# Mutating a nanobody against a bacterial DNA mismatch endonuclease

The target is a bacterial DNA mismatch endonuclease, or patch repair protein.

Target sequence: MEPLETTPAVRARMSKQSSRDTQVELALRRALYAAGLRYRVHRRPVRGVRREADIVFVSARVAVFVDGCFWHGCPEHATWPKRNAEFWRTKIEGNRSRDLDTDTRLAEAGWLAVRVWEHESAEAAAERVRAVVELRRAAH

Starting nanobody, numbered sequentially along the chain: EVQLVESGGGQVETGGSLRLSCQASGSTFIPLLMAWFRQRPGKEREFVATINYSGSDITYGSSVKGRFTISRDNAKSTVYLQMNSLKPEDTAVYYCYAVTSYGASWGQGTQVTVSS

Co-folded model of the target and the binder:
Amino acid sequence: MEPLETTPAVRARMSKQSSRDTQVELALRRALYAAGLRYRVHRRPVRGVRREADIVFVSARVAVFVDGCFWHGCPEHATWPKRNAEFWRTKIEGNRSRDLDTDTRLAEAGWLAVRVWEHESAEAAAERVRAVVELRRAAH
Amino acid sequence: EVQLVESGGGQVETGGSLRLSCQASGSTFIPLLMAWFRQRPGKEREFVATINYSGSDITYGSSVKGRFTISRDNAKSTVYLQMNSLKPEDTAVYYCYAVTSYGASWGQGTQVTVSS
């Protein structure tokens, strides 16, 4: 197998995806707050699930994750880098499987995972999160 | 985006039963939560029931509790609503609603009419 090489753009993208409080996260939080929603940030909603959610609505049991389009395989924006395409396909598919496992395990604990793509507008994402939070409140 | 197709609606006498189905398709993401809502004539859409992916967390609206049962078959990507002891007040368009991690969708609705 040939050694893996990454371009400066890929390296920069990967570095940005590991950061907390990204521009997307902050814009989403502001929109949620403006909509009258109150939440906690950067919490693990369930002790047995080793995954920190970016935004947590405790009473509604909703955990929000902001996902990078490349790293989490966004249908609209994820592209397979031509260099080492099989490696990247396997990596991204593994991330999708881990996301599904996290979401399912949260569901077993009574939580609902909501994932927001980095490309979504803060207003559209906040409306979608608000709708889910309200559904959970109506159900309980 | 998840596509939802409801079926099983129709007309039934008071005290009768119907089973609604809603099949989800067209998405790489699994419906983590599925729900039924209904809209009675002249009223706003109202919550009927929800079920999480494993079936371990089920909730009913107060007006249907004890009479309706929600269930799901994940192998078929289908949610069901068994409606027993139907009343004229249950006459409505019933909507399926599905939430994946990345979005939510409504079905087109199926009419249920309960005659006196």
């Amino acid at each position: 197998m040939e050694p893996l090489e990454t371009t400066p753009a890929v390296r920069a993208r990967m570095s940005k995806q590991s950061s907390r409080d990204t521009q997307v996260e902050l814009a989403l939080r502001r929109a949620l707050y403006a909509a009258g929603l109150r939440y906690r940030v950067h919490r693990r909603p369930v002790r047995g699930v080793r995954r920190e959610a970016d935004i947590v609505f405790v009473s509604a049991r909703v955990a929000v994750f902001v996902d990078g389009c490349f790293w989490h395989g966004c249908p609209e924006h994820a592209t397979w880098p031509k260099r080492n395409a099989e490696f990247w396909r396997t990596k991204i598919e593994g991330n999708r499987s881990r996301d599904l496992d996290t979401d399912t395990r949260l569901a077993e604990a009574g939580w609902l995972a909501v994932r927001v793509w980095e490309h979504e507008s803060a207003e559209a994402a906040a409306e979608r999160v608000r709708a889910v939070v309200e559904l959970r409140r109506a159900a309980h | 985006e998840v596509q939802l197709v409801e079926s099983g609606g129709g007309q039934v006498e008071t005290g009768g039963s119907l089973r609604l189905s809603c099949q989800a398709s067209g998405s790489t993401f699994i419906p983590l939560l599925m729900a039924w809502f209904r809209q009675r004539p002249g009223k706003e859409r109202e919550f009927v029931a929800t079920i999480n992916y494993s079936g371990s967390d089920i909730t009913y609206g107060s007006s249907v509790k004890g009479r309706f049962t929600i269930s799901r078959d994940n192998a078929k990507s289908t949610v069901y609503l068994q409606m027993n002891s139907l009343k004229p007040e249950d006459t409505a368009v019933y909507y399926c609603y599905a939430v994946t991690s990345y979005g939510a969708s409504w079905g087109q609705g199926t009419q249920v009419t309960v005659s006196s």

Every structure and outcome here is a computed prediction, and nothing has been measured.

## Tyr102Asp

We begin in the binder's CDR3 with Tyr102Asp, and predicted affinity decreases sharply. The tyrosine lies against the target's Asp67, Arg115 and Trp117 and hydrogen-bonds to Asp67, while its backbone bonds to Arg128. The mutant cannot be placed reliably, but aspartate plausibly offers too little surface and the wrong charge for Asp67.

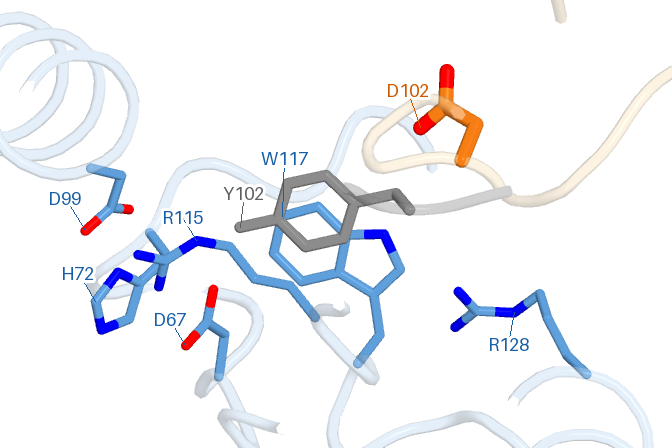
Tyr102Asp laid onto the parent's pose near Asp67, Arg115 and Trp117, with the old side chain gray, the new one orange and target residues blue. Throughout, dashed lines are the polar contacts of just the one model drawn; the text follows the consensus of the predictions, so the two can differ.

## Ser101Val

Next door, Ser101Val gives a poorer predicted binder. The serine hydrogen-bonds to the target's Asp103 and rests on Arg115, with which it also pairs backbone to backbone. Valine's branched shape may fit awkwardly here, though the model is too uncertain to tell us.

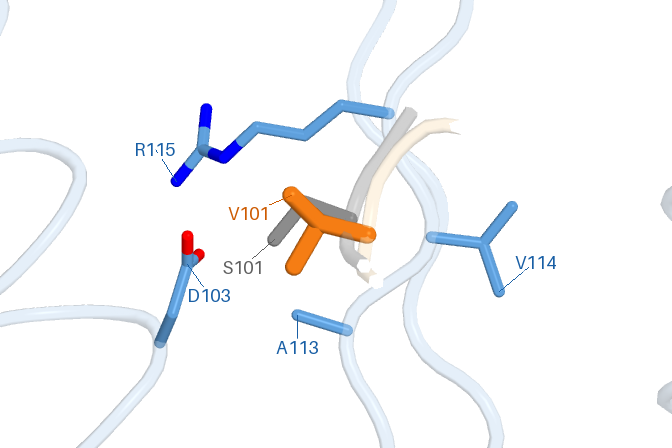
Ser101Val beside the target's Asp103, Ala113 and Arg115.

## Ser101Arg

With Ser101Arg, predicted affinity decreases steeply. You might imagine a salt bridge to the target's Asp103, but no dependable pose emerges. Perhaps a long, positive side chain cannot settle so close to Arg115.

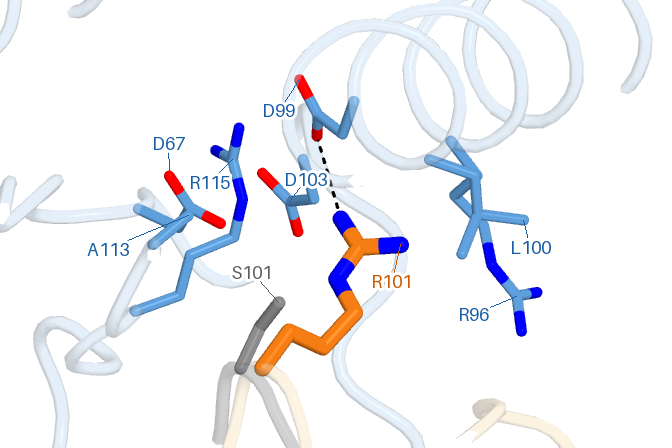
Ser101Arg among the target's Asp99, Asp103 and Arg115.

## Ile30Val and Tyr102Leu

Together, Ile30Val and Tyr102Leu make a poorer predicted binder. Ile30, in CDR1, touches the target's Leu100, and valine is a carbon shorter. Leucine at 102 has neither the ring nor the hydroxyl that meets Asp67. The pose is unresolved, and either mutation could be responsible.

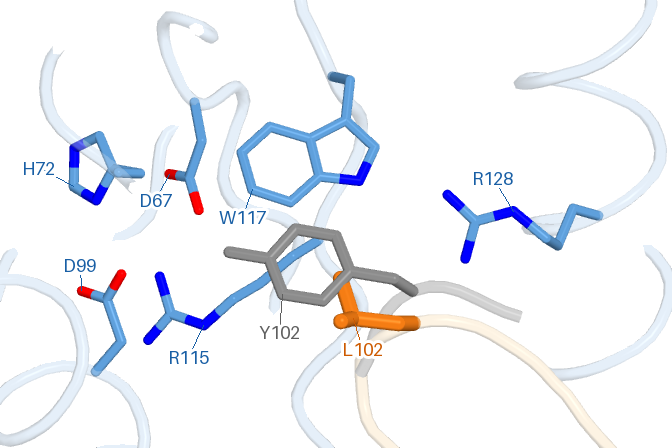
Tyr102Leu near the target's Asp67, Arg115 and Trp117.

## Ser56Asn

We move to CDR2 for Ser56Asn, and predicted affinity increases. Serine only grazes the target's Ala107 and Glu108, whereas the longer asparagine hydrogen-bonds to the Glu108 backbone, a likely source of the gain. Nearby, the binder's Ser54 now packs against Glu108, and its Asp57 gains a hydrogen bond to the target's His140. This design becomes the parent.

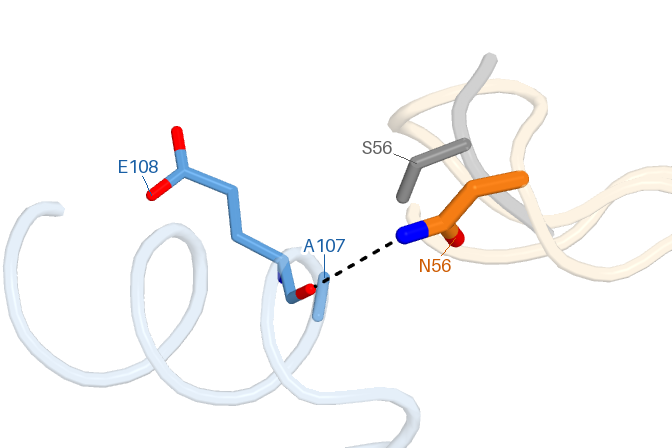
Ser56Asn beside the target's Ala107 and Glu108.

## Ser54Leu and Tyr102Lys

Combining Ser54Leu with Tyr102Lys yields a much poorer predicted binder. Leucine puts greasy bulk where serine meets the target's acidic Glu108, and lysine replaces the flat ring on Arg115 and Trp117 with a flexible chain. Lacking a trustworthy pose, we cannot separate their effects.

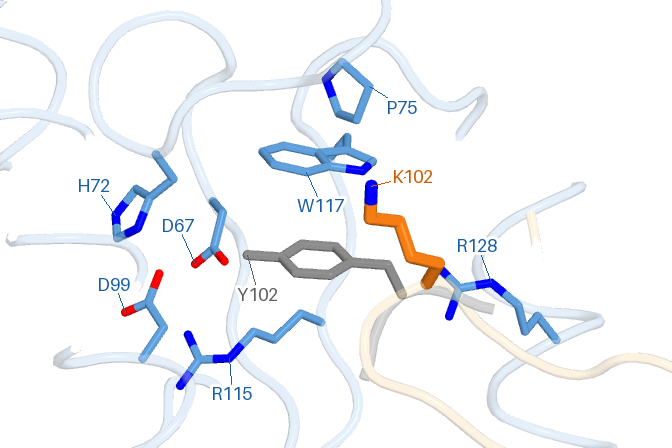
Tyr102Lys laid onto the parent's pose near the target's Asp67, Arg115 and Trp117.

## Ala104Glu

Predicted affinity decreases greatly with Ala104Glu, in the binder's CDR3. Neither side chain keeps a steady hold on the target, yet over in CDR2, Asn52, Ser54 and Asn56 lose contacts with the target's Ala107 and Glu108. The effect looks indirect, and the local contacts do not explain it.

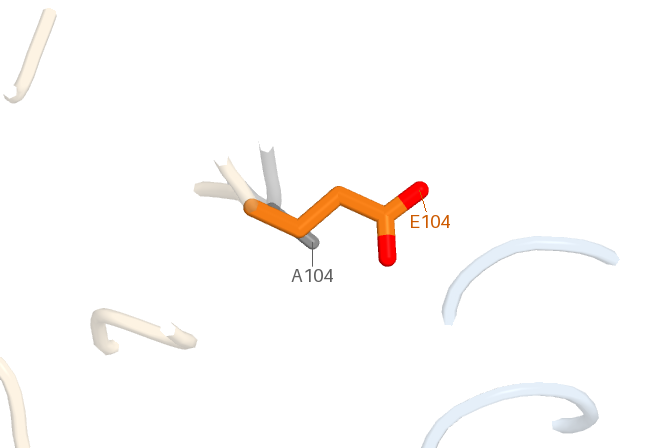
Ala104Glu, with no target residue close enough to draw.

## Leu32His

Back in CDR1, Leu32His is a far poorer predicted binder. Leucine nestles against the target's Asp103, Leu112 and Ala113. We get no convincing placement for the mutant, but a polar ring may suit that partly hydrophobic patch badly.

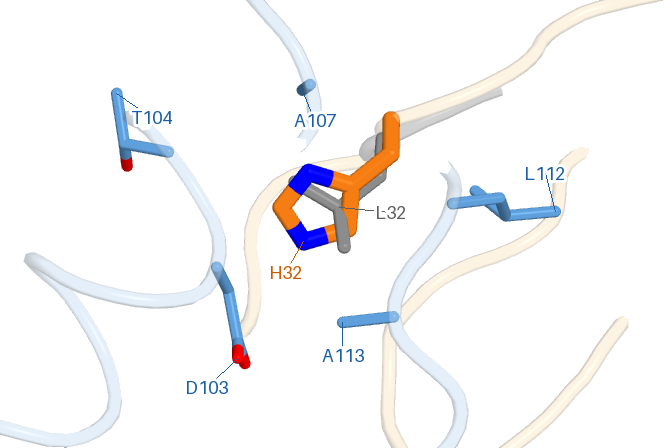
Leu32His near the target's Asp103, Leu112 and Ala113.

## Ser54Ala and Tyr102Arg

This step pairs Ser54Ala with Tyr102Arg, and predicted affinity is essentially unchanged. Arginine preserves the tyrosine's packing and backbone bond and forms a salt bridge with the target's Asp67, although its charge sits close to Arg115. Alanine only brushes Ala107 and Glu108.

Elsewhere, the binder's Ile30, Tyr53 and Ser101 gain packing, while Phe37 leaves the target's Leu135, and Asn52 and Asn56 lose their hydrogen bonds. Gains and losses may cancel, and we keep the parent.

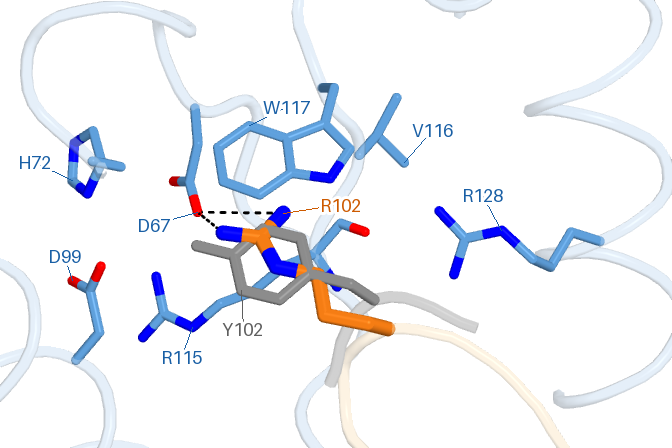
Tyr102Arg among the target's Asp67, Arg115, Trp117 and Arg128.

## Leu32His and Tyr97Ile

When Leu32His is joined by Tyr97Ile in CDR3, predicted affinity decreases. Histidine stays on the target's Asp103 but trades Leu112 and Ala113 for Thr104 and Ala107. Isoleucine hardly reaches Leu135, which Tyr97 covers in the parent, and the binder's Phe47, Tyr53 and Ser54 also lose packing. Histidine alone causes a larger drop, so we cannot call the isoleucine harmful in itself.

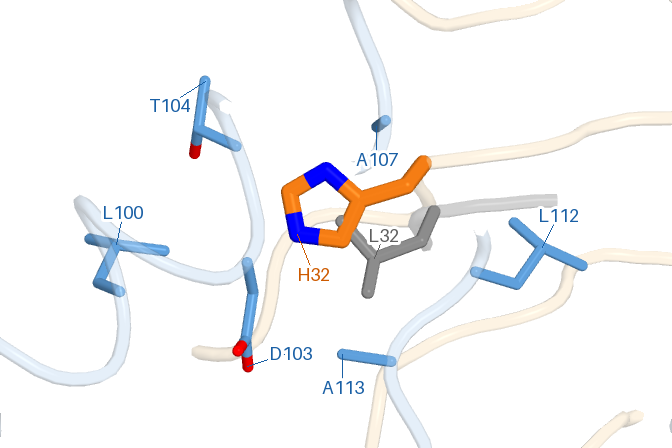
Leu32His with the target's Asp103, Thr104, Ala107 and Leu112.

## Leu33Ile

Leu33Ile, in CDR1, produces a much poorer predicted binder. Leucine touches both Leu112 and Leu135 of the target. Isoleucine is the same size and similarly hydrophobic, but branches nearer the backbone. Shape probably matters, although the mutant's pose is too doubtful to show how.

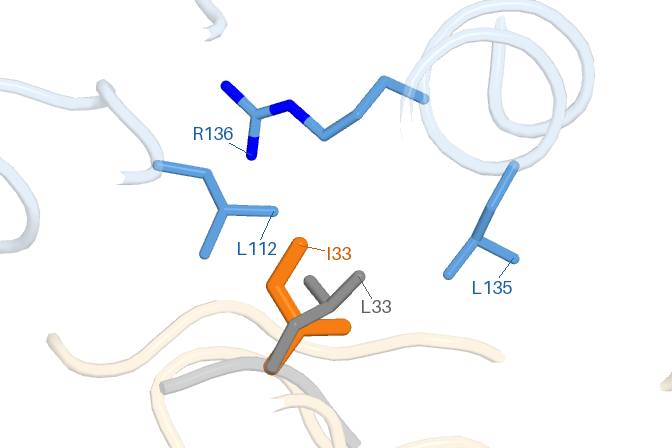
Leu33Ile near the target's Leu112 and Leu135.

## Ser101Val with Asn56 in place

On the current parent, Ser101Val decreases predicted affinity substantially. This time we have a pose: valine keeps the backbone pairing with the target's Arg115, packs against Asp103, Ala113 and Arg115, and bonds through its backbone to Arg128. The hydrogen bond to Asp103 is gone, but the contacts do not clearly account for so large a drop.

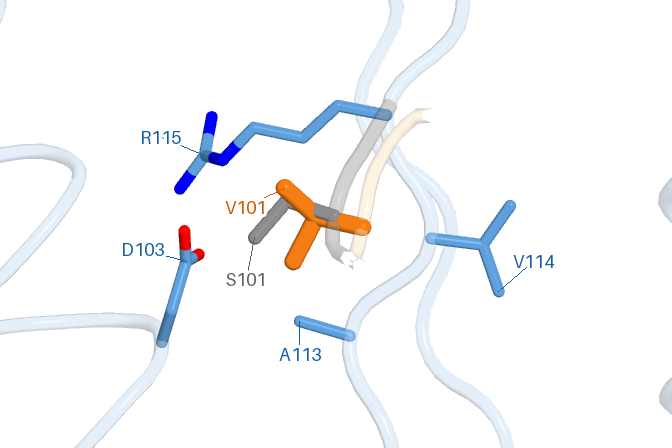
Ser101Val against the target's Asp103, Ala113 and Arg115.

## Ile30Val and Tyr102Phe

Ile30Val with Tyr102Phe is a poorer predicted binder. Valine still reaches the target's Leu100. Phenylalanine stays on Arg115 and Trp117 but loses Asp67 and the backbone bond to Arg128. That suggests the tyrosine's hydroxyl matters, though the valine may contribute to the decline.

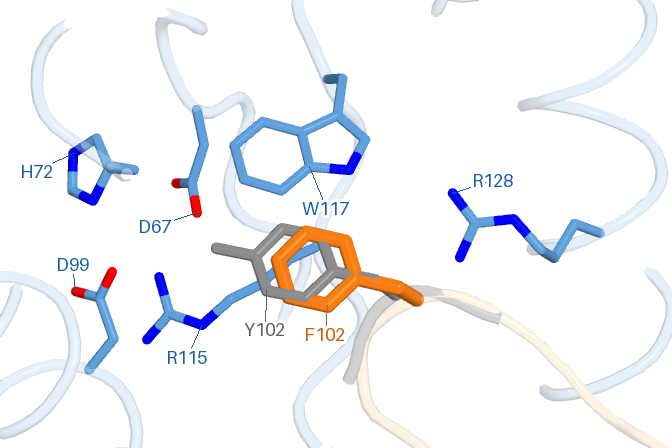
Tyr102Phe near the target's Asp67, Arg115 and Trp117.

## Thr59Arg

Thr59Arg, in CDR2, leaves predicted affinity about where it is. Threonine hydrogen-bonds to the backbone of the target's Ala139. Arginine bonds to the Arg136 backbone instead and still leans on Ala139, while the binder's Asn52 and Asp57 lose their bonds to Ala107 and His140. The position seems tolerant, and the parent stays.

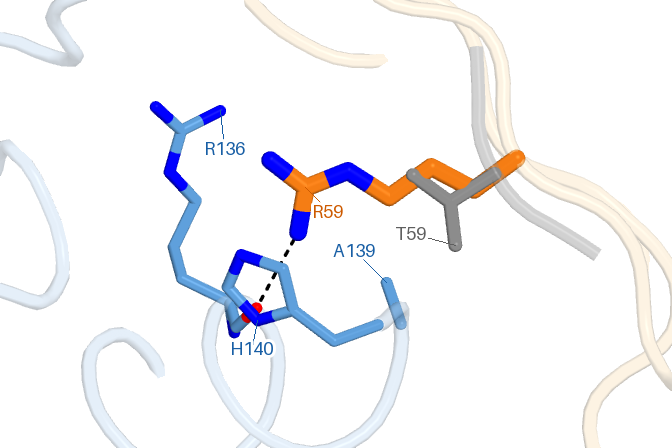
Thr59Arg beside the target's Arg136, Ala139 and His140.

## Ser101Pro

With Ser101Pro we obtain a better predicted binder. Proline keeps the packing and backbone pairing with the target's Arg115 and gives up the hydrogen bond to Asp103. That bond is therefore dispensable, and its loss alone cannot explain valine's results. Proline may hold CDR3 in a shape suited to the target's strand, whereas valine's branch may distort the fit. We carry it forward.

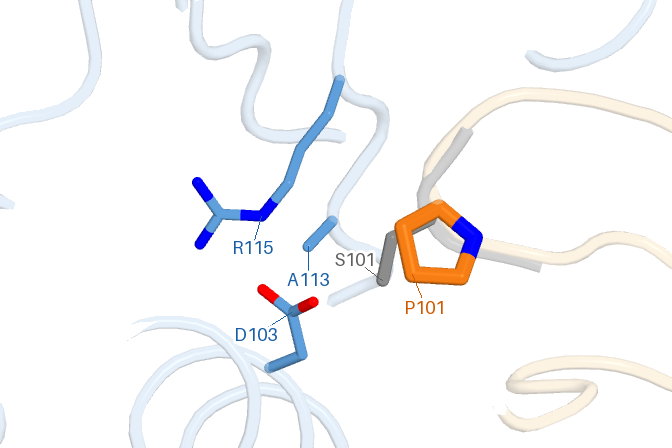
Ser101Pro beside the target's Asp103, Ala113 and Arg115.

## Pro101Arg

From this new parent, Pro101Arg decreases predicted affinity heavily, and the pose becomes unreliable. Arginine removes proline's backbone restraint and, as before, would bring bulk and positive charge up to the target's Arg115. Both may count against it.

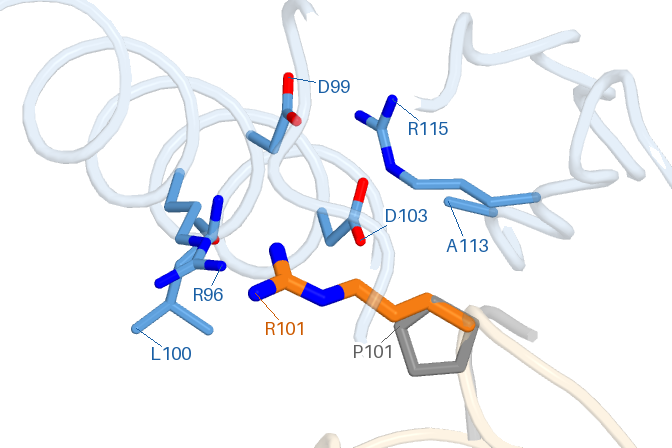
Pro101Arg among the target's Asp99, Asp103 and Arg115.

## Thr59Gly and Val99His

For Thr59Gly together with Val99His, predicted affinity increases. Glycine gives up the hydrogen bond to the target's Ala139 and scarcely touches it. In CDR3, Val99 rests on the target's helical Val132, whereas histidine turns to a strand, packing on Leu112 and Val114 and hydrogen-bonding to the Ala113 backbone.

The binder's Phe47 also gains contact with Ala138, and its Asp57 adds a salt bridge to Arg61. Histidine may supply a better anchor, and glycine may let neighbors settle closer, but neither is tested alone. We keep both.

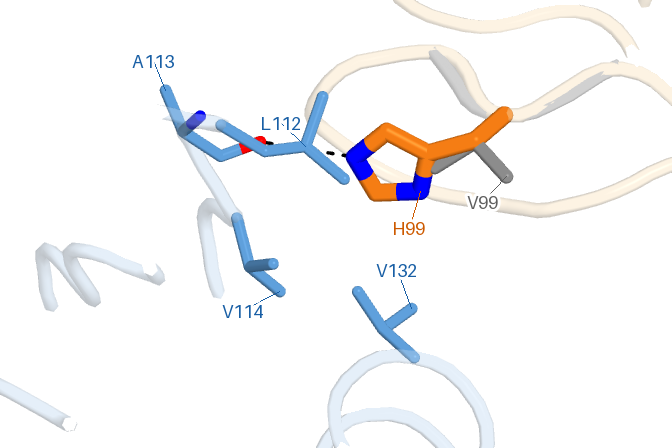
Val99His among the target's Leu112, Ala113, Val114 and Val132.

## The resulting design

The best design overall carries Ser56Asn, Thr59Gly, Val99His and Ser101Pro. It is a far better predicted binder than the starting nanobody, with a confidently modelled interface.

Final sequence: EVQLVESGGGQVETGGSLRLSCQASGSTFIPLLMAWFRQRPGKEREFVATINYSGNDIGYGSSVKGRFTISRDNAKSTVYLQMNSLKPEDTAVYYCYAHTPYGASWGQGTQVTVSS

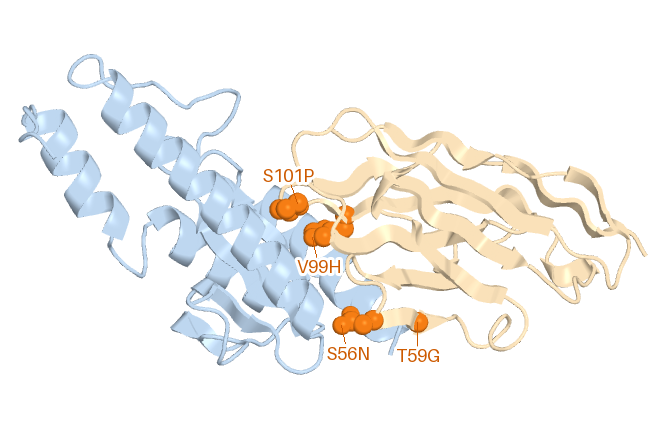
The whole final complex, with the target pale blue, the binder pale orange and the mutated side chains as orange spheres.

## What this target wants

So what do the predictions favor? Along the target's strand from Leu112 to Trp117, they favor a closely fitted CDR3. Binder position 102 does well with tyrosine, which both packs broadly and bonds to Asp67, and arginine is tolerated there in combination with Ala54. Position 101 prefers a compact proline paired with the Arg115 backbone. Histidine at 99, accompanied by glycine at 59, offers both packing and a bond to the strand.

Around the target's Leu112 and Leu135, the predictions favor hydrophobic cover of the right shape, with leucines at binder positions 32 and 33. The binder's Phe37, Phe47 and Tyr97 also cover Leu135, and Ile30 meets Leu100.

In CDR2, they favor polar side chains that reach their partners: Asn52 and Asn56 for the backbone of the target's Ala107 and Glu108, and Asp57 for Arg61, Arg136 and His140. Of these, only Asn56 is tested directly.

Among binder mutations, the predictions argue against aspartate at 102, valine or arginine at 101, histidine at 32, isoleucine at 33 and glutamate at 104. Leucine, lysine and phenylalanine at 102 also fare poorly, though each comes with a second mutation that may share the cost.